# Reading a nanobody interface on a MORN repeat protein

A binder at this site faces mixed chemistry. The target, a MORN repeat protein from Pseudonocardiaceae, presents aromatic and aliphatic side chains on its strands, close to charged residues and loops with exposed backbone. Burying hydrophobic surface is favorable, but any polar group stripped of water along the way needs a new partner.

Target sequence: MRVSSDETTMDSTSRVLHHGRPFTGELVDTDEEGSTVAITTYAYGIEHGPQQEWYANGAKQLKGQCERGAAVGEWRRWHPNGQLAEYNLFNKYGELLRLQRWDDAGTLLEDRGSGVTRSL

Starting nanobody: EVQLVESGGGVVQPGGSLRLSCAASGFTLSDNVNYWYRQAAGIERELIASIYPDGATEYVDSVKGRFTISRDNSENTMYLQMNSLRAEDTGLYYCASLFPVGPSSPIAGFYWGQGTLVTVSS

Modelled complex:
């Protein structure tokens, strides 16, 4: 099931509701021009499955996937100019294994792997 | 440093009770959604209970009416009270919390405790 974000609400715990019930399906966000800027997949009101976002010009902004609200596998974020901005690798339990970040010129700013100090 | 430390597991007869604890350090437990999961041998980890910042709780059907998740904010600890235990409840029990990967990151992952073993045997 695919619905517009205008048809949904959020409870105090950030679960997505559709017609007062926890949502399962794809949530589509559009800008005022009607262009899709996000498609997020939910199961029972919690992120589960593909997660994608785009800038207003249609360029990719964010791509990854969730299982039961946690990021899993590879996640990527890009600068508006198309340069990779962030790469994160999670294991199947949602634990961060690798983080890399770049500026919009492609200069590596940060590179952390498994066993490096966790930042919170 | 964020840590979650489970305790309270042990061996119990069917129909018995146990109370598990999850002590948190390095963050305030009530700021996050927190979970209890369990893992039986040969099975993926299974969500069993959730507690939200506002104190709301949720349970999977298999534990409703038998298990209670709760939180003591003054001790920065959450609990799982398990009553009417069954052989199928045997497994390694984990607490988990959902955290951003960095202060400005839109991406979040899980922090997990080490697990505490519950064995229900006749």
């Amino acid at each position: 099931m695919r619905v517009s974000s205008d048809e949904t609400t959020m409870d105090s715990t950030s679960r997505v509701l559709h017609h007062g019930r926890p949502f399962t399906g794809e949530l589509v966000d559009t800008d005022e021009e009607g262009s899709t800027v996000a498609i997020t997949t939910y199961a029972y009101g919690i992120e589960h499955g593909p997660q994608q976002e785009w800038y207003a010009n249609g360029a990719k902004q964010l791509k990854g996937q969730c299982e039961r609200g946690a990021a899993v596998g590879e996640w990527r974020r890009w600068h508006p100019n198309g340069q990779l901005a962030e790469y994160n690798l999670f294991n199947k339990y949602g634990e961060l294994l690798r983080l890399q970040r770049w500026d919009d010129a492609g200069t590596l700013l940060e590179d952390r792997g498994s066993g490096v100090t966790r930042s919170l | 440093e964020v840590q979650l430390v489970e305790s309270g597991g042990g061996v119990v007869q069917p129909g018995g009770s146990l109370r598990l604890s999850c002590a948190a350090s390095g963050f305030t437990l009530s700021d996050n959604v927190n979970y209890w999961y369990r893992q039986a041998a040969g099975i993926e980890r299974e969500l069993i209970a959730s507690i939200y910042p506002d104190g709301a709780t949720e349970y999977v059907d298999s534990v409703k009416g038998r298990f209670t998740i709760s939180r003591d904010n003054s001790e920065n600890t959450m609990y799982l009270q398990m009553n009417s235990l069954r052989a199928e409840d045997t497994g390694l029990y984990y607490c988990a919390s959902l955290f951003p990967v960095g202060p400005s990151s839109p991406i979040a992952g899980f922090y997990w405790g080490q697990g505490t073993l519950v064995t229900v045997s006749s």

All structures and outcomes here are computed predictions, and none is a laboratory measurement. Numbering runs sequentially along each chain, without an antibody scheme.

At the start, the nanobody's CDR3 loop lies against target Leu62, Ala70, Trp75, Phe90 and Leu96. CDR2 meets target Thr13 and Arg15, and the framework touches target Lys92, Tyr93 and Glu95. Each mutant is built from, and compared with, the best design so far, called the template. All changes are in the nanobody, and target residues are labelled as such.

## Tyrosine in place of Gly109

Gly109, in CDR3, only grazes target Phe90 and Gly94. The mutant is predicted to bind better and becomes the template. Tyr109 rests against target Phe90 and Leu96, taking over the latter contact from Val101, while Phe110 settles onto target Gly94. The ring probably covers hydrophobic surface that glycine leaves open.

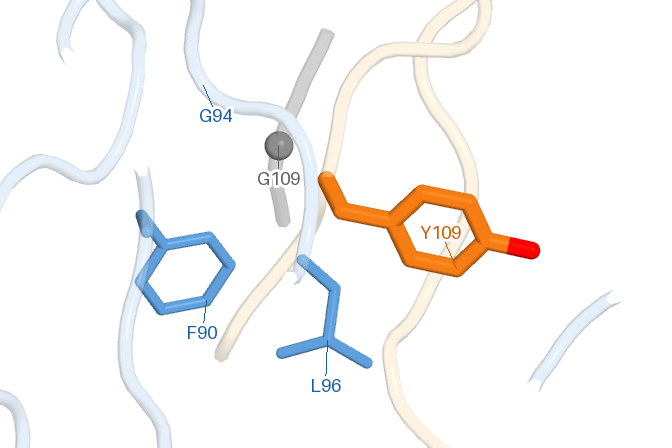
Tyrosine (new, orange) in place of Gly109 (old, gray), with target Phe90, Gly94 and Leu96 (blue). Throughout, dashed lines are the polar contacts of just the one model drawn; some don't hold up in repeat predictions, and the text doesn't count them.

## Lysine in place of Ala108, asparagine in place of Phe110

In CDR3, Ala108 brushes target Ala71 and Phe90. Phe110 lies against target Ala70 and Gly94, sharing a backbone hydrogen bond with the latter. Predicted binding is worse, so the template stays.

Lys108 pairs its backbone with target Ala71, and Asn110 keeps the backbone bond and adds a hydrogen bond to the backbone of target Tyr93. Leu98 takes over contact with target Ala70. These gains may not repay the loss of the ring, though the two changes cannot be separated here.

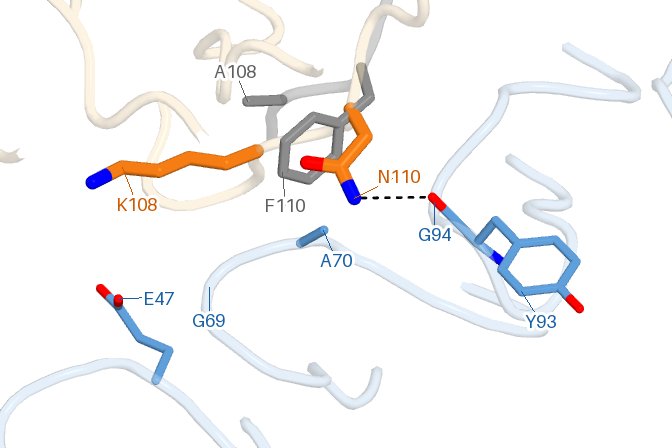
Lysine and asparagine in place of Ala108 and Phe110, near target Ala70, Tyr93 and Gly94.

## Methionine in place of Glu58 and Ile107, leucine in place of Ala108

Glu58, in CDR2, touches target Thr13 and forms a salt bridge with target Arg15. Ile107, in CDR3, contacts target Leu62, Trp75 and Phe90, while Ala108 makes only glancing contact. This mutant is predicted to bind about as well and is not kept.

Met58 loses the salt bridge but touches target Ser12 and Thr13, Met107 loses target Leu62, and Leu108 adds little. New packing by Val101 and Pro106 may offset the losses.

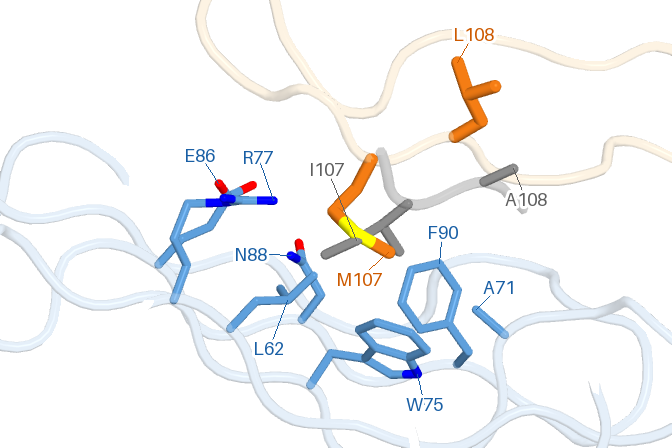
Methionine and leucine in place of Ile107 and Ala108, near target Leu62, Trp75 and Phe90.

## Asparagine in place of Phe110

Phe110, which covers target Ala70 and Gly94, now changes alone. The mutant is predicted to bind far worse and is dropped. It cannot be reliably placed on the target, so its contacts are unknown. This template seems to depend on the ring's packing, and the milder loss in the earlier pair suggests that Lys108 partly compensates.

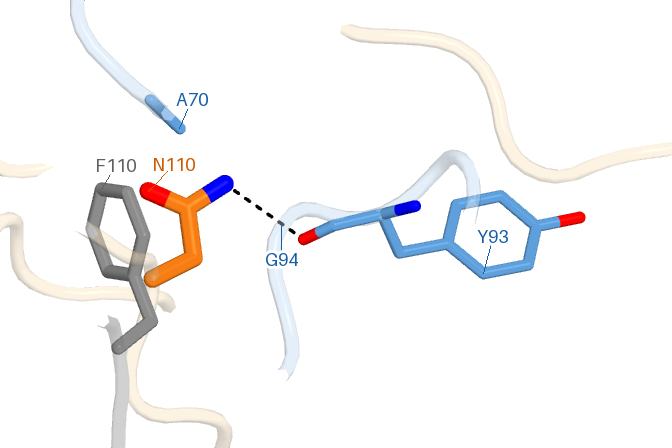
Asparagine in place of Phe110, with target Ala70, Tyr93 and Gly94.

## Methionine in place of Ile107

Ile107 sits among target Leu62, Trp75 and Phe90. On its own, methionine is predicted to bind worse, and isoleucine stays. Met107 keeps the first two contacts but trades target Phe90 for the polar target Asn88. A branched side chain plausibly fits this hydrophobic patch more snugly than a long, flexible one.

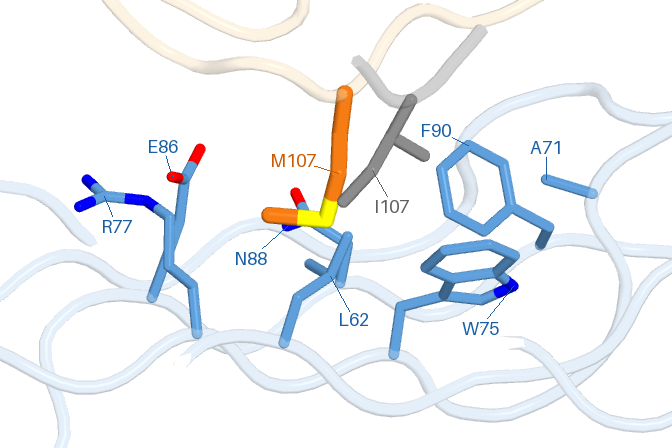
Methionine in place of Ile107, with target Leu62, Trp75, Asn88 and Phe90.

## Leucine in place of Val101

Val101, in CDR3, leans on target Phe90. Predicted binding is essentially unchanged, as is the template. Leu101 reaches target Leu96 and Leu99 instead, apparently exchanging one hydrophobic contact for others of similar worth.

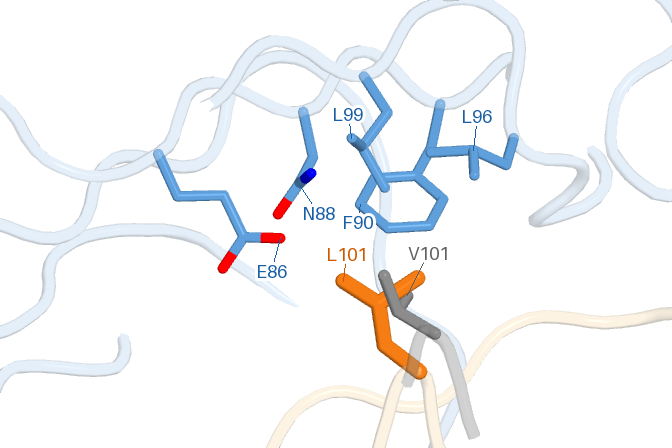
Leucine in place of Val101, with target Phe90, Leu96 and Leu99.

## Serine in place of Val101

Here the valine beside target Phe90 gives way to a small polar residue. The prediction is for far worse binding, so valine remains. No dependable bound arrangement emerges, but the contrast with leucine suggests that hydrophobic character matters more here than exact shape.

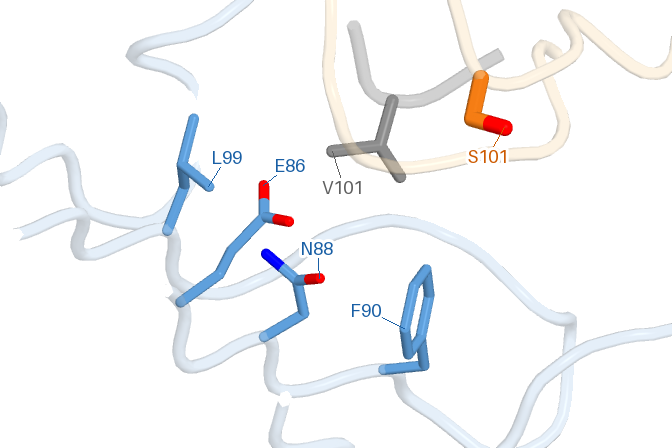
Serine in place of Val101, laid onto the template's pose, near target Phe90 and Leu99.

## Asparagine in place of Asp54, aspartate in place of Glu58

In CDR2, Asp54 skims target Ser12, while Glu58 touches target Thr13 and pairs with target Arg15. Together the changes are predicted to bind better, and both enter the template.

Asn54 has no stable contact, and Asp58 keeps only target Thr13, so the contacts do not explain the gain. Neither change can yet take the credit.

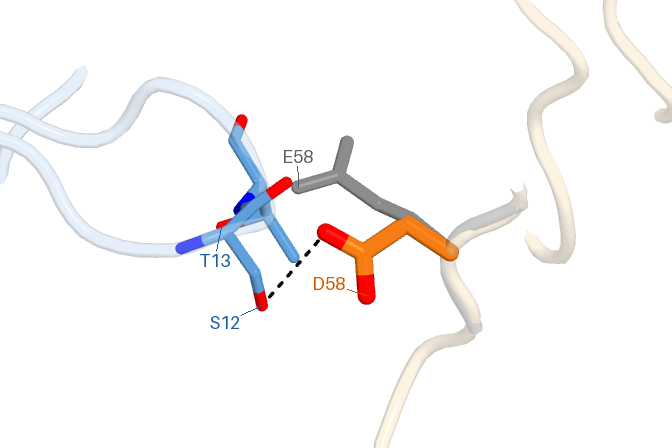
Aspartate in place of Glu58, with the old binder laid onto the new pose, near target Ser12 and Thr13.

## Glutamine in place of Tyr59, tyrosine in place of Ile107, phenylalanine in place of Tyr109

Tyr59, in CDR2, has no lasting contact, whereas Ile107 and Tyr109 together cover target Leu62, Trp75, Phe90 and Leu96. Predicted binding is far worse, and the template stands. The mutant has no trustworthy placement. A bulky Tyr107 might crowd the patch, but any of the changes could contribute.

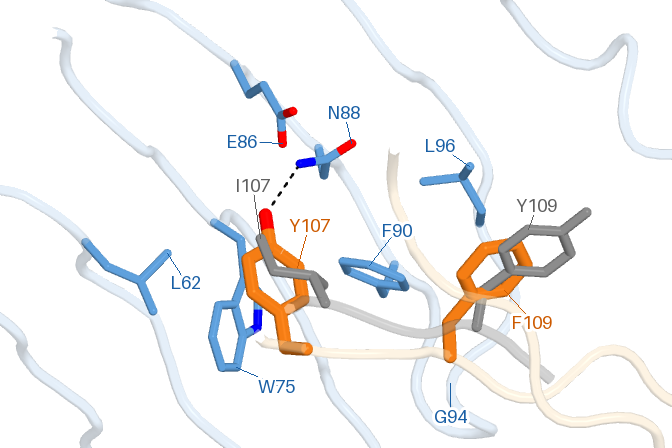
Tyrosine and phenylalanine in place of Ile107 and Tyr109, near target Trp75, Phe90 and Leu96.

## Leucine in place of Val101, lysine in place of Ala108, valine in place of Phe110

Val101 contacts target Phe90, Ala108 grazes target Ala71 and Phe90, and Phe110 covers target Ala70 and Gly94. This combination is predicted to bind better and becomes the template.

The nanobody shifts on the target. Lys108 gains a backbone hydrogen bond with target Ala71, Val110 retains the one with target Gly94, and Leu101 makes only light contacts. Leu98 now covers target Ala70, Tyr109 exchanges target Leu96 for target Thr117, and Glu44 forms a salt bridge with target Lys92. Securing the CDR3 backbone to two target loops may help, although the gain belongs to the set.

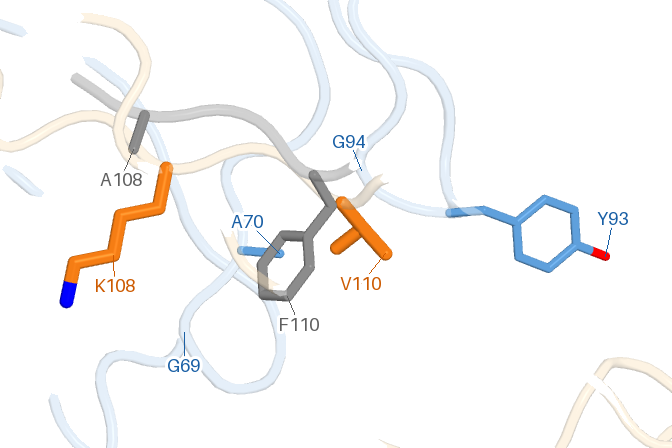
Lysine and valine in place of Ala108 and Phe110, near target Gly69, Ala70 and Gly94.

## Glutamate in place of Asp58

In the shifted template, Asp58 forms a salt bridge with target Arg15. Restoring glutamate improves predicted binding, and the change is kept. Glu58 makes the same bridge, perhaps with better geometry thanks to its extra methylene. This hints that Asn54 drives the earlier CDR2 gain, though the background differs.

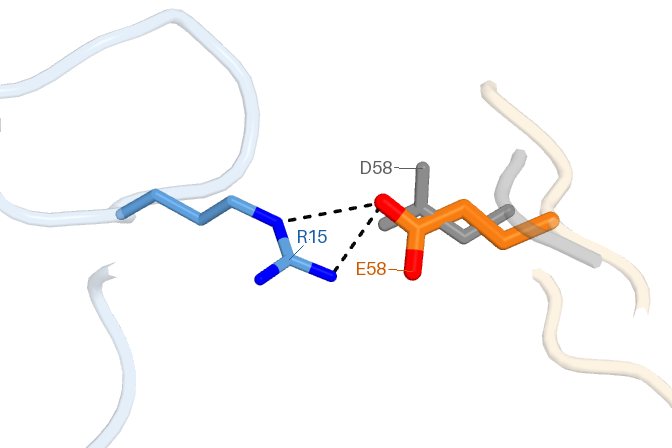
Glutamate in place of Asp58, with target Arg15.

## Leucine in place of Tyr52, serine in place of Leu101, arginine in place of Lys108

Tyr52, in CDR2, touches target Thr13 and hydrogen-bonds to target Arg15. Leu101 lies loosely around target Phe90, and Lys108 pairs with the backbone of target Ala71. The mutant is predicted to bind far worse and is set aside.

Leu52 loses the hydrogen bond, and Ser101 holds no contact. Arg108 swaps its backbone bond for a salt bridge with target Glu47, while Val110 loses its bond to target Gly94. The new ion pair probably cannot repay such widespread losses.

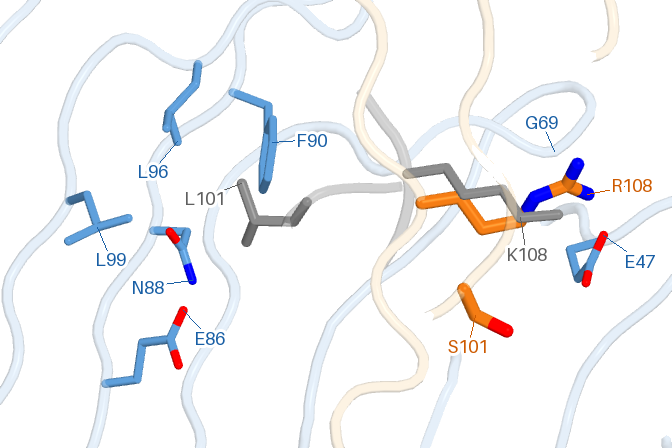
Serine and arginine in place of Leu101 and Lys108, near target Glu47, Phe90 and Leu99.

## Serine in place of Leu101, arginine in place of Lys108, tyrosine in place of Val110

Leu101 skims the hydrophobic patch, while Lys108 and Val110 bond to the backbone of target Ala71 and Gly94. Binding is predicted to be far worse, and nothing carries forward. No reliable complex is available to inspect. Serine at 101 is a reasonable suspect, given its earlier effect alone, but the other changes are not cleared.

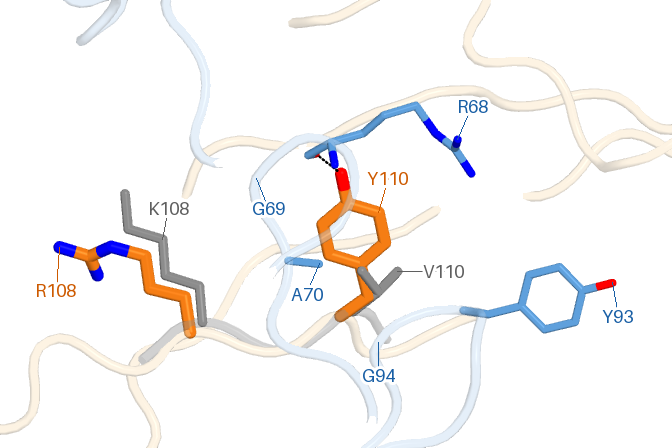
Arginine and tyrosine in place of Lys108 and Val110, near target Arg68, Ala70 and Tyr93.

## Leucine in place of Phe99

Phe99 lies in CDR3 without a persistent target contact. The mutant is predicted to bind about the same, so phenylalanine stays. Leu99 is equally uninvolved, which probably explains the tolerance. Elsewhere, Leu98 gains target Gly69 and Tyr109 loses target Thr117.

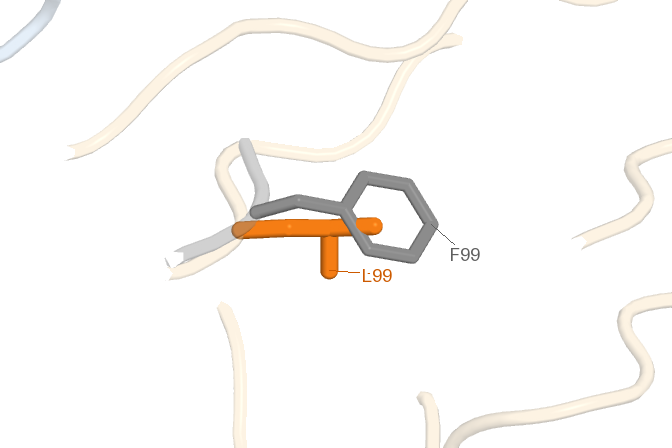
Leucine in place of Phe99, with no target residue near enough to draw.

## Asparagine in place of Val110

Val110 rests on target Gly94 and bonds to its backbone. Predicted binding holds level, and the template keeps valine. Asn110 preserves both interactions and adds a hydrogen bond to the backbone of target Tyr93.

Asparagine is costly as a replacement for Phe110, so context matters. With Leu98 covering target Ala70 in the shifted template, this side chain may have less work to do.

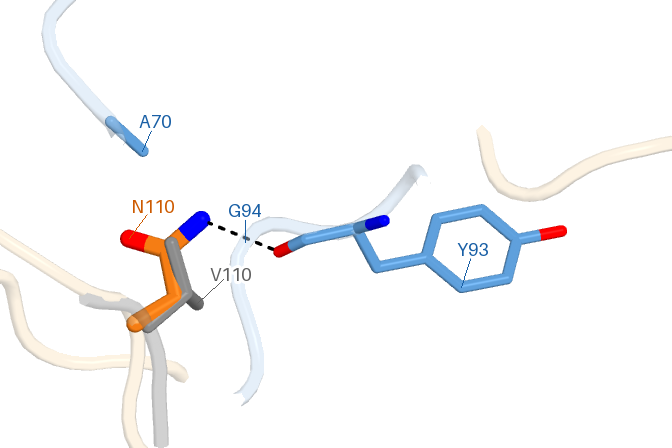
Asparagine in place of Val110, with target Ala70, Tyr93 and Gly94.

## Glutamate in place of Lys108

Lys108 meets target Ala71 backbone to backbone. With the charge reversed, the nanobody is predicted to bind far worse, so lysine remains. The backbone bond survives, and Leu101 even gains packing against target Leu96 and Leu99, so contacts alone do not explain the loss. Repulsion from target Glu47, which arginine can reach from this position, is a plausible cause.

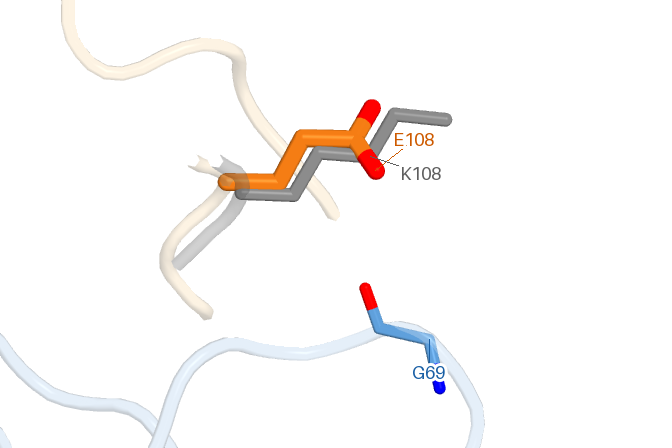
Glutamate in place of Lys108, with target Gly69.

## The final design and what this target wants

The best design is the template obtained by restoring Glu58. It differs from the start by Asn54, Leu101, Lys108, Tyr109 and Val110, and is predicted to bind far better, with a confidently modelled interface.

Final nanobody: EVQLVESGGGVVQPGGSLRLSCAASGFTLSDNVNYWYRQAAGIERELIASIYPNGATEYVDSVKGRFTISRDNSENTMYLQMNSLRAEDTGLYYCASLFPLGPSSPIKYVYWGQGTLVTVSS

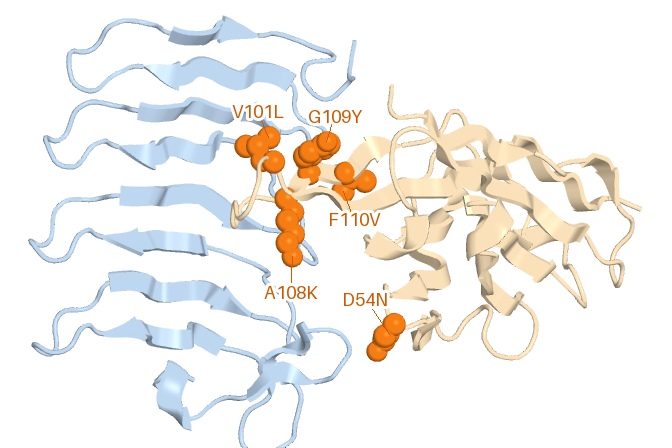
The final complex, with the target pale blue, the nanobody pale orange and side chains that differ from the start as orange spheres.

The predictions favor hydrophobic cover around target Trp75 and Phe90, with branched isoleucine at nanobody position 107, tyrosine at 109, and valine or leucine at 101. They also favor backbone hydrogen bonds from positions 108 and 110 to target Ala71 and Gly94. Lysine suits 108, and in the final setting either valine or asparagine serves at 110.

In CDR2, the favored arrangement has Tyr52 and Glu58 engaging target Arg15, and Asn54 now hydrogen-bonding to target Ser12. The framework contributes too, although its positions are never varied: Arg45 and Trp112 lie against target Tyr93, and Glu1 and Glu44 pair with target Arg118 and Lys92.

The predictions argue against serine at 101, methionine at 107, glutamate at 108 and shortening Glu58 in the final setting. They also discourage exchanging a ring at 110 for a small polar side chain unless the rest of the loop supports the interface.